Q: What surface does this antibody Fv cover on its target, a helix-turn-helix domain-containing protein from Gammaproteobacteria?

Target: MSNQESYLRLLSESGLTQAQSAELITAVTQRPCSVRTVRSWLADSTKPSARPCPDWAIAALTKGITELSNT

Starting design: VH: EVQLVESGGALVQPGRSLRLSCAASGFTFSSYEMHWVRQAPGKGLEWVSGISGSGSSTGYADSVKGRFTISRDNAKNSLYLQVNSLRAEDTALYYCVKEMFSSSSFSGSPQFLNYWGQGTLVTVSS VL: DIVMTQFPLSLPVTPGEPASISCRSSQSLLLLNVTNLLDWYLQKPGQSPQLLIYLASLRASGVPDRFSGSGSGTDFTLKISRVEAEDVGVYYCMQSLRRATFGQGTRLEIK

Predicted structure:
């Protein structure tokens, strides 16, 4: 499963929006992550704005989701 | 560069207490969950305890609950483990460990343990 | 507690040959049916553990691509495509779905 597929499924299964996922990633990395950046990871690979979804984004989103489950 | 330096390990008799310390540098200490993981000589790894960045939430393995207390002093960039009522089975090298990502909530299960200190040795022997 | 079982416990290998280490959990490690909360650590002789693989298959920074992780749910594998001398040490799997637990370790040695 690609990182893009994993990210999309994490959103679907958690009920998070792309904007909410960007906020979680910002919180766990302490570095800005805009919704625009998330959209670039999820964009069709044929678009000039598309960027590969990095491994660390999957890890950061997973960490953020785990923390929500424990609150 | 992240650095974690543990101290306070010693040879002690059963029933005694020690305070383990970990000096942290190279990152915003107060933003990260911190953990203690121990390794008995010649044995595997065992998670012992974790604490949220603020210090407001803590967690313990069942084997140490009620005897060990994790704490932190964010002004001193220091993590502590008070180890009381020590038993022979607590003999181990104790590692101070930082998670890869910061946390805004409370300690639970450690994840992505990518920064480990060198360890401080606690030996419990008659 | 989630029990992590590794196989083999001792793995003698010839340099340049592949190696494979298995890890089994007593229950599924899938979060939201998407990500496996399974990490691999290497403890080289005389050193602290270092993170190798996280979320079953993602390599940590600086880890050579001869290391790969695979598996899902309860069954996981760490592979080294060509073992080098610096790969000796003890390999641990760890679950982080609940209170973290480690496998017993697999000692990789050059024969």
């Amino acid at each position: 499963m690609s990182n893009q597929e994993s990210y999309l499924r994490l959103l679907s299964e958690s009920g998070l929006t792309q904007a909410q996922s960007a906020e979680l990633i910002t919180a766990v990395t302490q570095r800005p992550c805009s919704v625009r950046t998330v959209r670039s990871w999820l964009a069709d690979s044929t678009k000039p704005s598309a960027r590969p979804c990095p491994d660390w984004a999957i890890a950061a989103l997973t960490k953020g989701i785990t923390e929500l489950s424990n609150t | 560069e992240v650095q974690l330096v543990e101290s306070g390990g010693a040879l002690v008799q059963p029933g005694r207490s020690l305070r383990l310390s970990c000096a942290a540098s190279g990152f915003t200490f107060s933003s990260y969950e911190m953990h203690w993981v121990r390794q008995a000589p010649g044995k595997g790894l065992e998670w012992v305890s974790g604490i949220s960045g603020s210090g407001s939430s803590t967690g313990y393995a069942d084997s140490v609950k009620g005897r060990f207390t994790i704490s932190r002093d964010n002004a001193k960039n220091s993590l502590y483990l008070q180890v009381n009522s020590l038993r022979a089975e607590d003999t181990a090298l104790y590692y101070c460990v930082k998670e890869m990502f910061s946390s805004s909530s409370f300690s639970g299960s450690p994840q992505f343990l990518n920064y480990w200190g060198q360890g401080t040795l606690v030996t419990v022997s008659s | 507690d989630i029990v992590m079982t590794q196989f083999p416990l001792s793995l003698p290998v010839t340099p340049g040959e592949p190696a494979s280490i298995s890890c089994r959990s007593s229950q599924s490690l899938l979060l939201l049916n998407v990500t496996n909360l399974l990490d691999w650590y290497l403890q080289k002789p005389g050193q602290s553990p270092q993170l190798l693989i996280y979320l079953a298959s993602l390599r940590a920074s600086g880890v050579p691509d001869r290391f790969s992780g695979s598996g899902s749910g309860t069954d996981f594998t760490l592979k080294i495509s060509r073992v080098e001398a610096e790969d000796v040490g003890v390999y641990y799997c760890m679950q982080s779905l609940r209170r973290a637990t480690f496998g017993q370790g697999t000692r990789l040695e050059i024969k």

A: A mostly helical one. The heavy chain reaches target A27 to Q30, the light chain covers S6 to S14, and they share the helix spanning D55 to E67. Numbering is sequential along each chain, and residues without a heavy or light label are the target's. All structures and binding outcomes here are computed predictions, not measurements. The template is the best design so far.

Q: My colleague thinks heavy F101V/S102L/G108A changes predicted binding. Is that true, and in which direction?

A: Yes, it is far weaker. Heavy F101 lies against V28, T29, A59, A60 and K63, whereas valine reaches only K63. Leucine at heavy 102 touches T29 and Q30 but loses serine's hydrogen bonds to the A27 and V28 backbone. Heavy A108 makes no lasting contact. Either loss could matter.

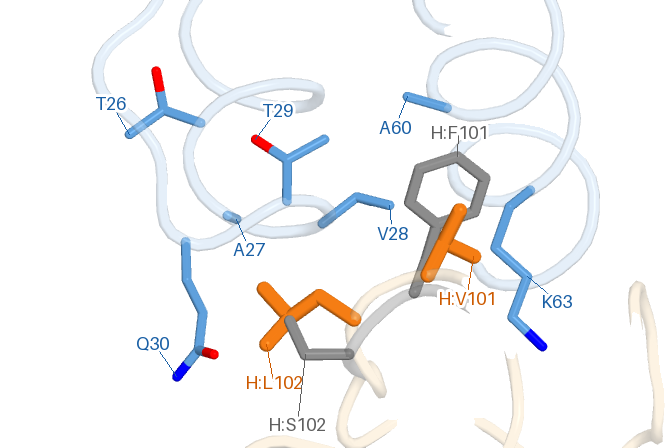
Heavy F101V/S102L near target V28, Q30 and K63, with old side chains gray, new ones orange and target residues blue. Throughout, dashed lines are the polar contacts of just the one model drawn; the description keeps to bonds found in a majority of the models.

Q: How does heavy F106G with light L31P alter the interaction?

A: It is predicted to weaken. Light L31 grazes T62, I65 and T66, and proline gives that up. Heavy 106 is marginal either way, but glycine may loosen CDR-H3: heavy S107 and P110 gain contacts, while heavy Q111 leaves T66 and heavy S102 loses a hydrogen bond to V28.

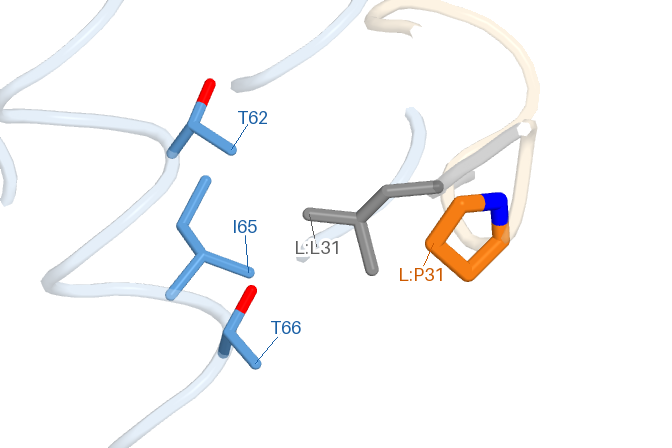
Light L31P beside target T62, I65 and T66.

Q: Which binds more tightly, the template or heavy S102R with light L32E/L58T?

A: The template, by prediction. Arginine keeps the backbone pairing with V28 but loses serine's other hydrogen bonds. Light E32 retains leucine's contacts with E13, S14 and I65, yet puts a negative charge beside E13, a plausible penalty. Light 58 still touches D55.

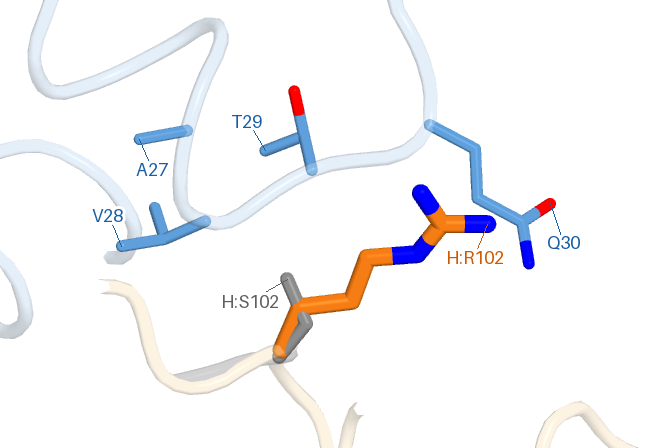
Heavy S102R beside target A27 to Q30.

Q: Is my colleague right that heavy F101M with light L32K/Y54H shifts predicted binding?

A: Yes, it falls sharply, and the mutant has no reliable placement on the target. The edits remove aromatic rings that meet A59 from heavy 101 and light 54, and put a charge at light 32 near I65. Their individual effects cannot be separated.

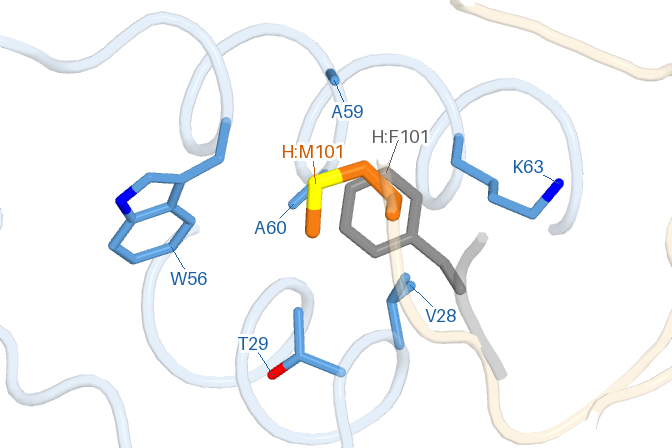
Heavy F101M with target V28, T29, A59, A60 and K63.

Q: What does heavy S103K with light V34M do to the interaction?

A: The predicted interaction is greatly diminished, and the docking is uncertain. Heavy S103 hydrogen-bonds to E67 in the template, and light V34 nestles against S6, R9 and L10. Lysine might seem a natural partner for E67, but both replacements are longer and may not fit.

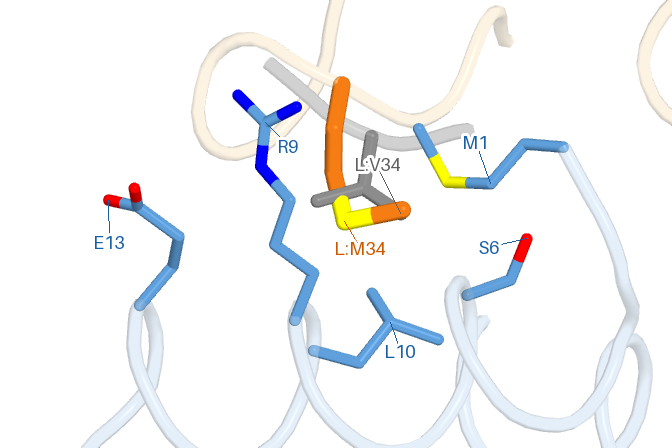
Light V34M with target S6, R9 and L10.

Q: Compare heavy E33D/F101V plus light L37Y with the template. Which binds better?

A: The template is predicted to, by far, and the mutant finds no dependable position. Shortening heavy E33 may strain its salt bridge to K63, valine again removes the heavy 101 ring, and tyrosine adds bulk where light L37 just brushes T62 and T66.

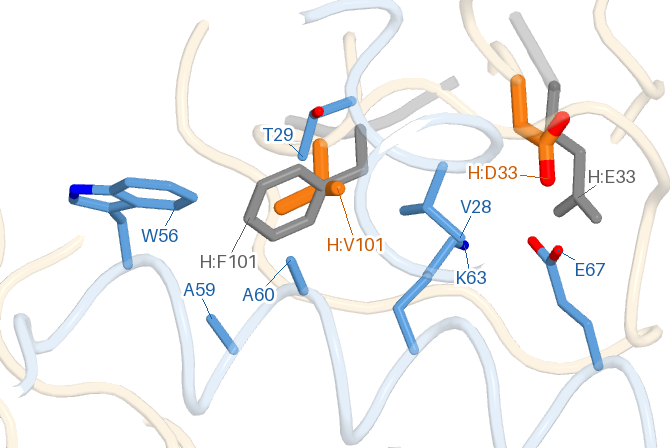
Heavy F101V/E33D with target V28, A59, K63 and E67.

Q: My colleague expects light L31M/T35R to make a difference. Does it?

A: Yes, predicted binding is weaker. Methionine settles more fully on T62 and I65, while arginine keeps threonine's L10 contact, reaches I58 and hydrogen-bonds to S6. These gains do not explain the decline, though placing a charge among nonpolar side chains may be costly.

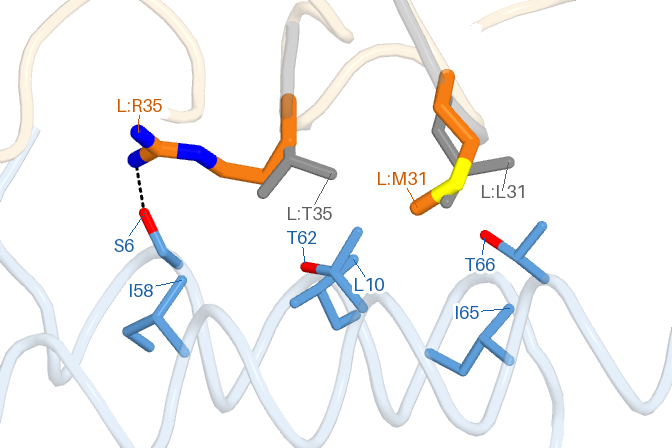
Light T35R/L31M near target S6, L10, I58, T62 and I65.

Q: How does heavy S107T with light L58M affect the interaction?

A: It is enhanced in the prediction, and this mutant becomes the template. Heavy S107 has no stable contact, whereas threonine rests on T66 and E67 and its backbone hydrogen-bonds to N70. Light M58 adds I58 to leucine's contact with D55. Heavy S104 also gains a backbone bond to E67, though light L55 leaves T62. Either edit may help by extending coverage of this helix.

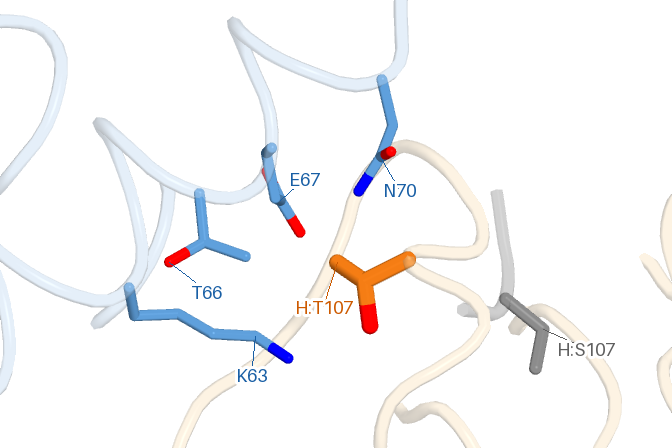
Heavy S107T beside target T66, E67 and N70.

Q: Which is tighter, this template or heavy F112R with light V34P?

A: The template is modelled as much tighter, and the mutant's placement is unreliable. Arginine puts a charge where heavy F112 covers nonpolar A59. Proline may distort CDR-L1 where light V34 meets S6, R9 and L10.

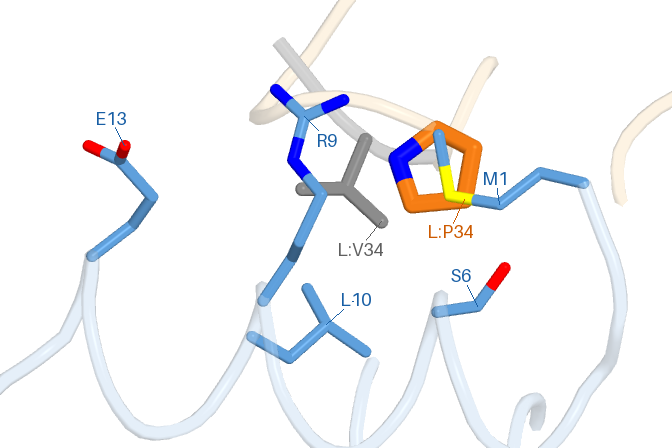
Light V34P laid onto the earlier design's pose, near target S6, R9 and L10.

Q: Does heavy S104I with light L32Y change binding, as my colleague suspects?

A: No, predicted binding is comparable, so the template stays. Isoleucine keeps the backbone bond to E67 and adds packing on A27, E67 and L68. Tyrosine covers E13, S14 and I65 as leucine does. Heavy S105 gains a hydrogen bond, but heavy Q111 loses its bond to T66 and light T35 leaves L10, so the changes may cancel.

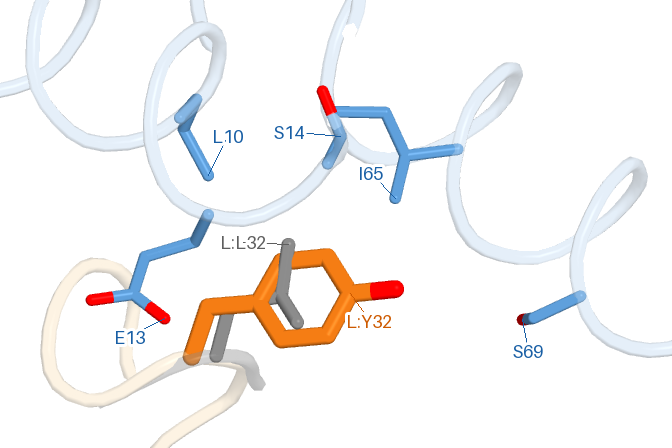
Light L32Y beside target E13, S14 and I65.

Q: What is the effect of heavy F106L with light N33L/T35A?

A: The modelled interaction is much diminished. Light 33 loses its backbone hydrogen bond to R9. Alanine at light 35 gives up threonine's packing on L10 and its hydrogen bond to T62. Heavy L106 picks up T71, but heavy S104 loses its bond to E67. A loosened CDR-L1 is a plausible cause.

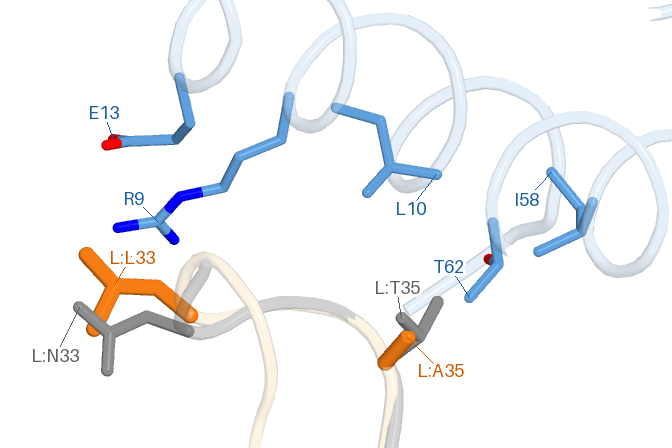
Light T35A/N33L near target R9, L10 and T62.

Q: Between the template and heavy P110A/L113F with light L31F, which binds more tightly?

A: The mutant is predicted to, and it becomes the template. Light F31 lies against T62, I65 and T66, which leucine only grazes. Unlike proline, heavy A110 contacts K63, through both packing and a backbone hydrogen bond. Heavy 113 makes no lasting contact before or after. Heavy S102 takes over the Q30 hydrogen bond from heavy S31, while heavy Q111's bond to T66 and light L32's contact with S14 go. Fuller packing on the helix may explain the gain, though no edit is tested alone.

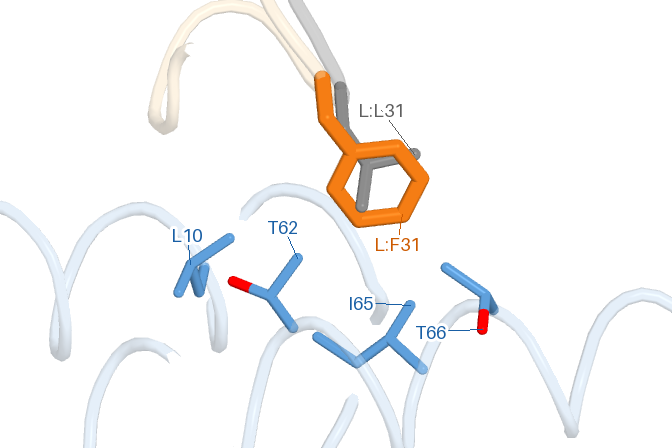
Light L31F beside target T62, I65 and T66.

Q: My colleague says light N33S/Y54G/L55D alters predicted binding. Do you agree?

A: Yes, it is far poorer, with no trustworthy docking. In the template, light Y54 and L55 cover A59, and light L55 also meets I58. Glycine removes the ring, and aspartate brings charge to a nonpolar patch near D55. Serine might also disturb the light 33 backbone bond to R9.

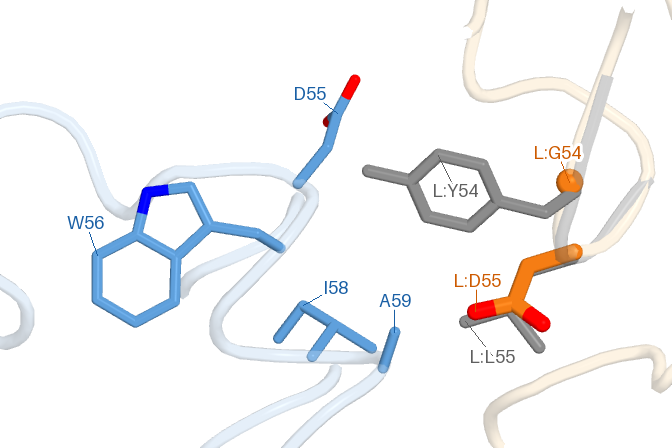
Light Y54G/L55D laid onto the earlier design's pose, near target D55, I58 and A59.

Q: How does heavy S31N/S102A with light A100P alter the interaction?

A: It is essentially unaltered in the prediction, and the template stays. Alanine keeps the V28 backbone pairing and the packing on V28 and Q30. It loses serine's hydrogen bond to Q30, but heavy N31 supplies one, perhaps compensating. Light 100 has no steady contact either way.

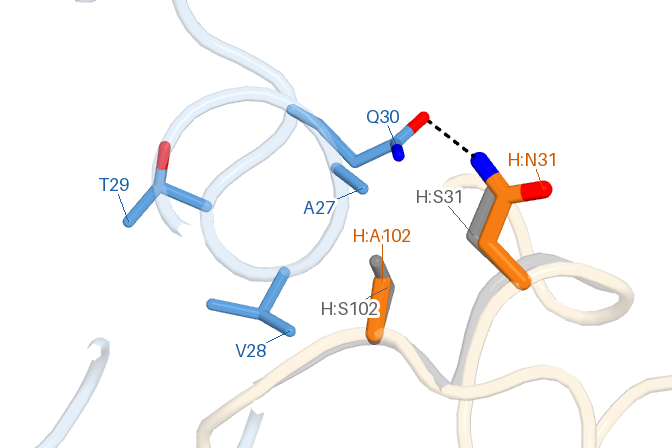
Heavy S102A/S31N near target V28 and Q30.

Q: Which binds more tightly, heavy F101I with light Y54H or the template?

A: The template, by a wide predicted margin. Isoleucine keeps V28, A59 and K63 but misses T29 and A60, and histidine only skims A59, where tyrosine packs. Heavy S102 also loses Q30. The smaller side chains probably leave this patch underfilled.

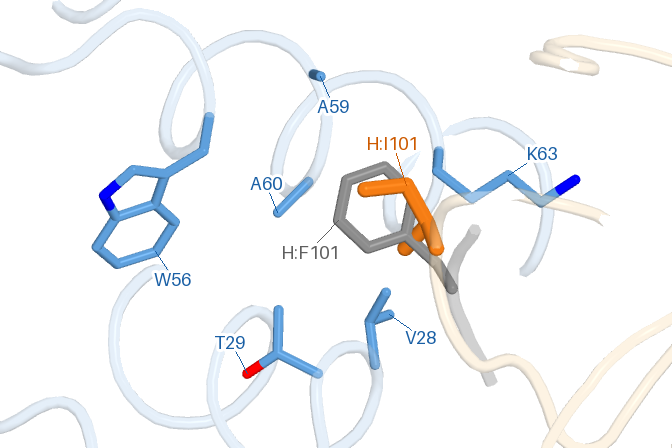
Heavy F101I with target V28, T29, A59, A60 and K63.

Q: Which design is best overall?

A: The one carrying heavy S107T/P110A/L113F and light L31F/L58M. It is predicted to bind better than the start, with a confidently modelled interface.

Final design: VH: EVQLVESGGALVQPGRSLRLSCAASGFTFSSYEMHWVRQAPGKGLEWVSGISGSGSSTGYADSVKGRFTISRDNAKNSLYLQVNSLRAEDTALYYCVKEMFSSSSFTGSAQFFNYWGQGTLVTVSS VL: DIVMTQFPLSLPVTPGEPASISCRSSQSLLFLNVTNLLDWYLQKPGQSPQLLIYLASMRASGVPDRFSGSGSGTDFTLKISRVEAEDVGVYYCMQSLRRATFGQGTRLEIK

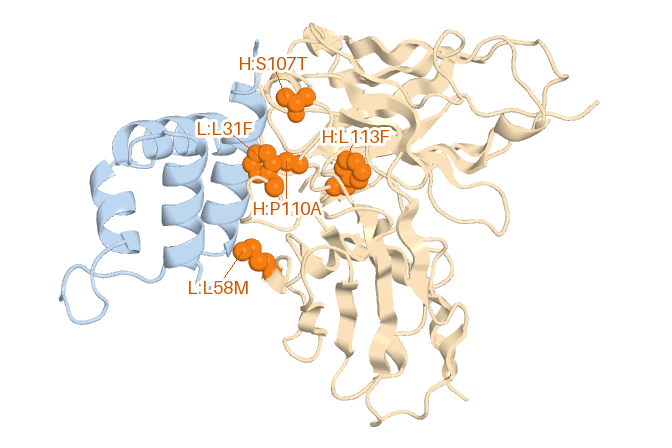
The final complex, with the target pale blue, the binder pale orange and side chains differing from the start as orange spheres.

Q: What does this target want from a binder?

A: The predictions favor nonpolar cover along the helix spanning D55 to E67. Heavy F101 bridges V28 and T29 to A59, A60 and K63, and every mutant replacing it fares far worse, although always alongside other edits. Heavy F112 and light Y54 and L55 surround A59, light M58 reaches I58, and light F31 covers T62, I65 and T66.

Around that core, they favor acidic heavy E33 and E99 paired with K63, and compact residues in CDR-H3: serine or alanine at heavy 102 against V28, heavy S103 and T107 at E67, and heavy A110 at K63. In CDR-L1, they favor light N33, V34 and T35 along R9, L10 and T62, with uncharged leucine or tyrosine at light 32.

They argue against shrinking the aromatics around A59, placing charges on nonpolar patches or an acid beside E13, and putting proline at light 31 or 34. Extra contacts alone do not guarantee better predicted binding.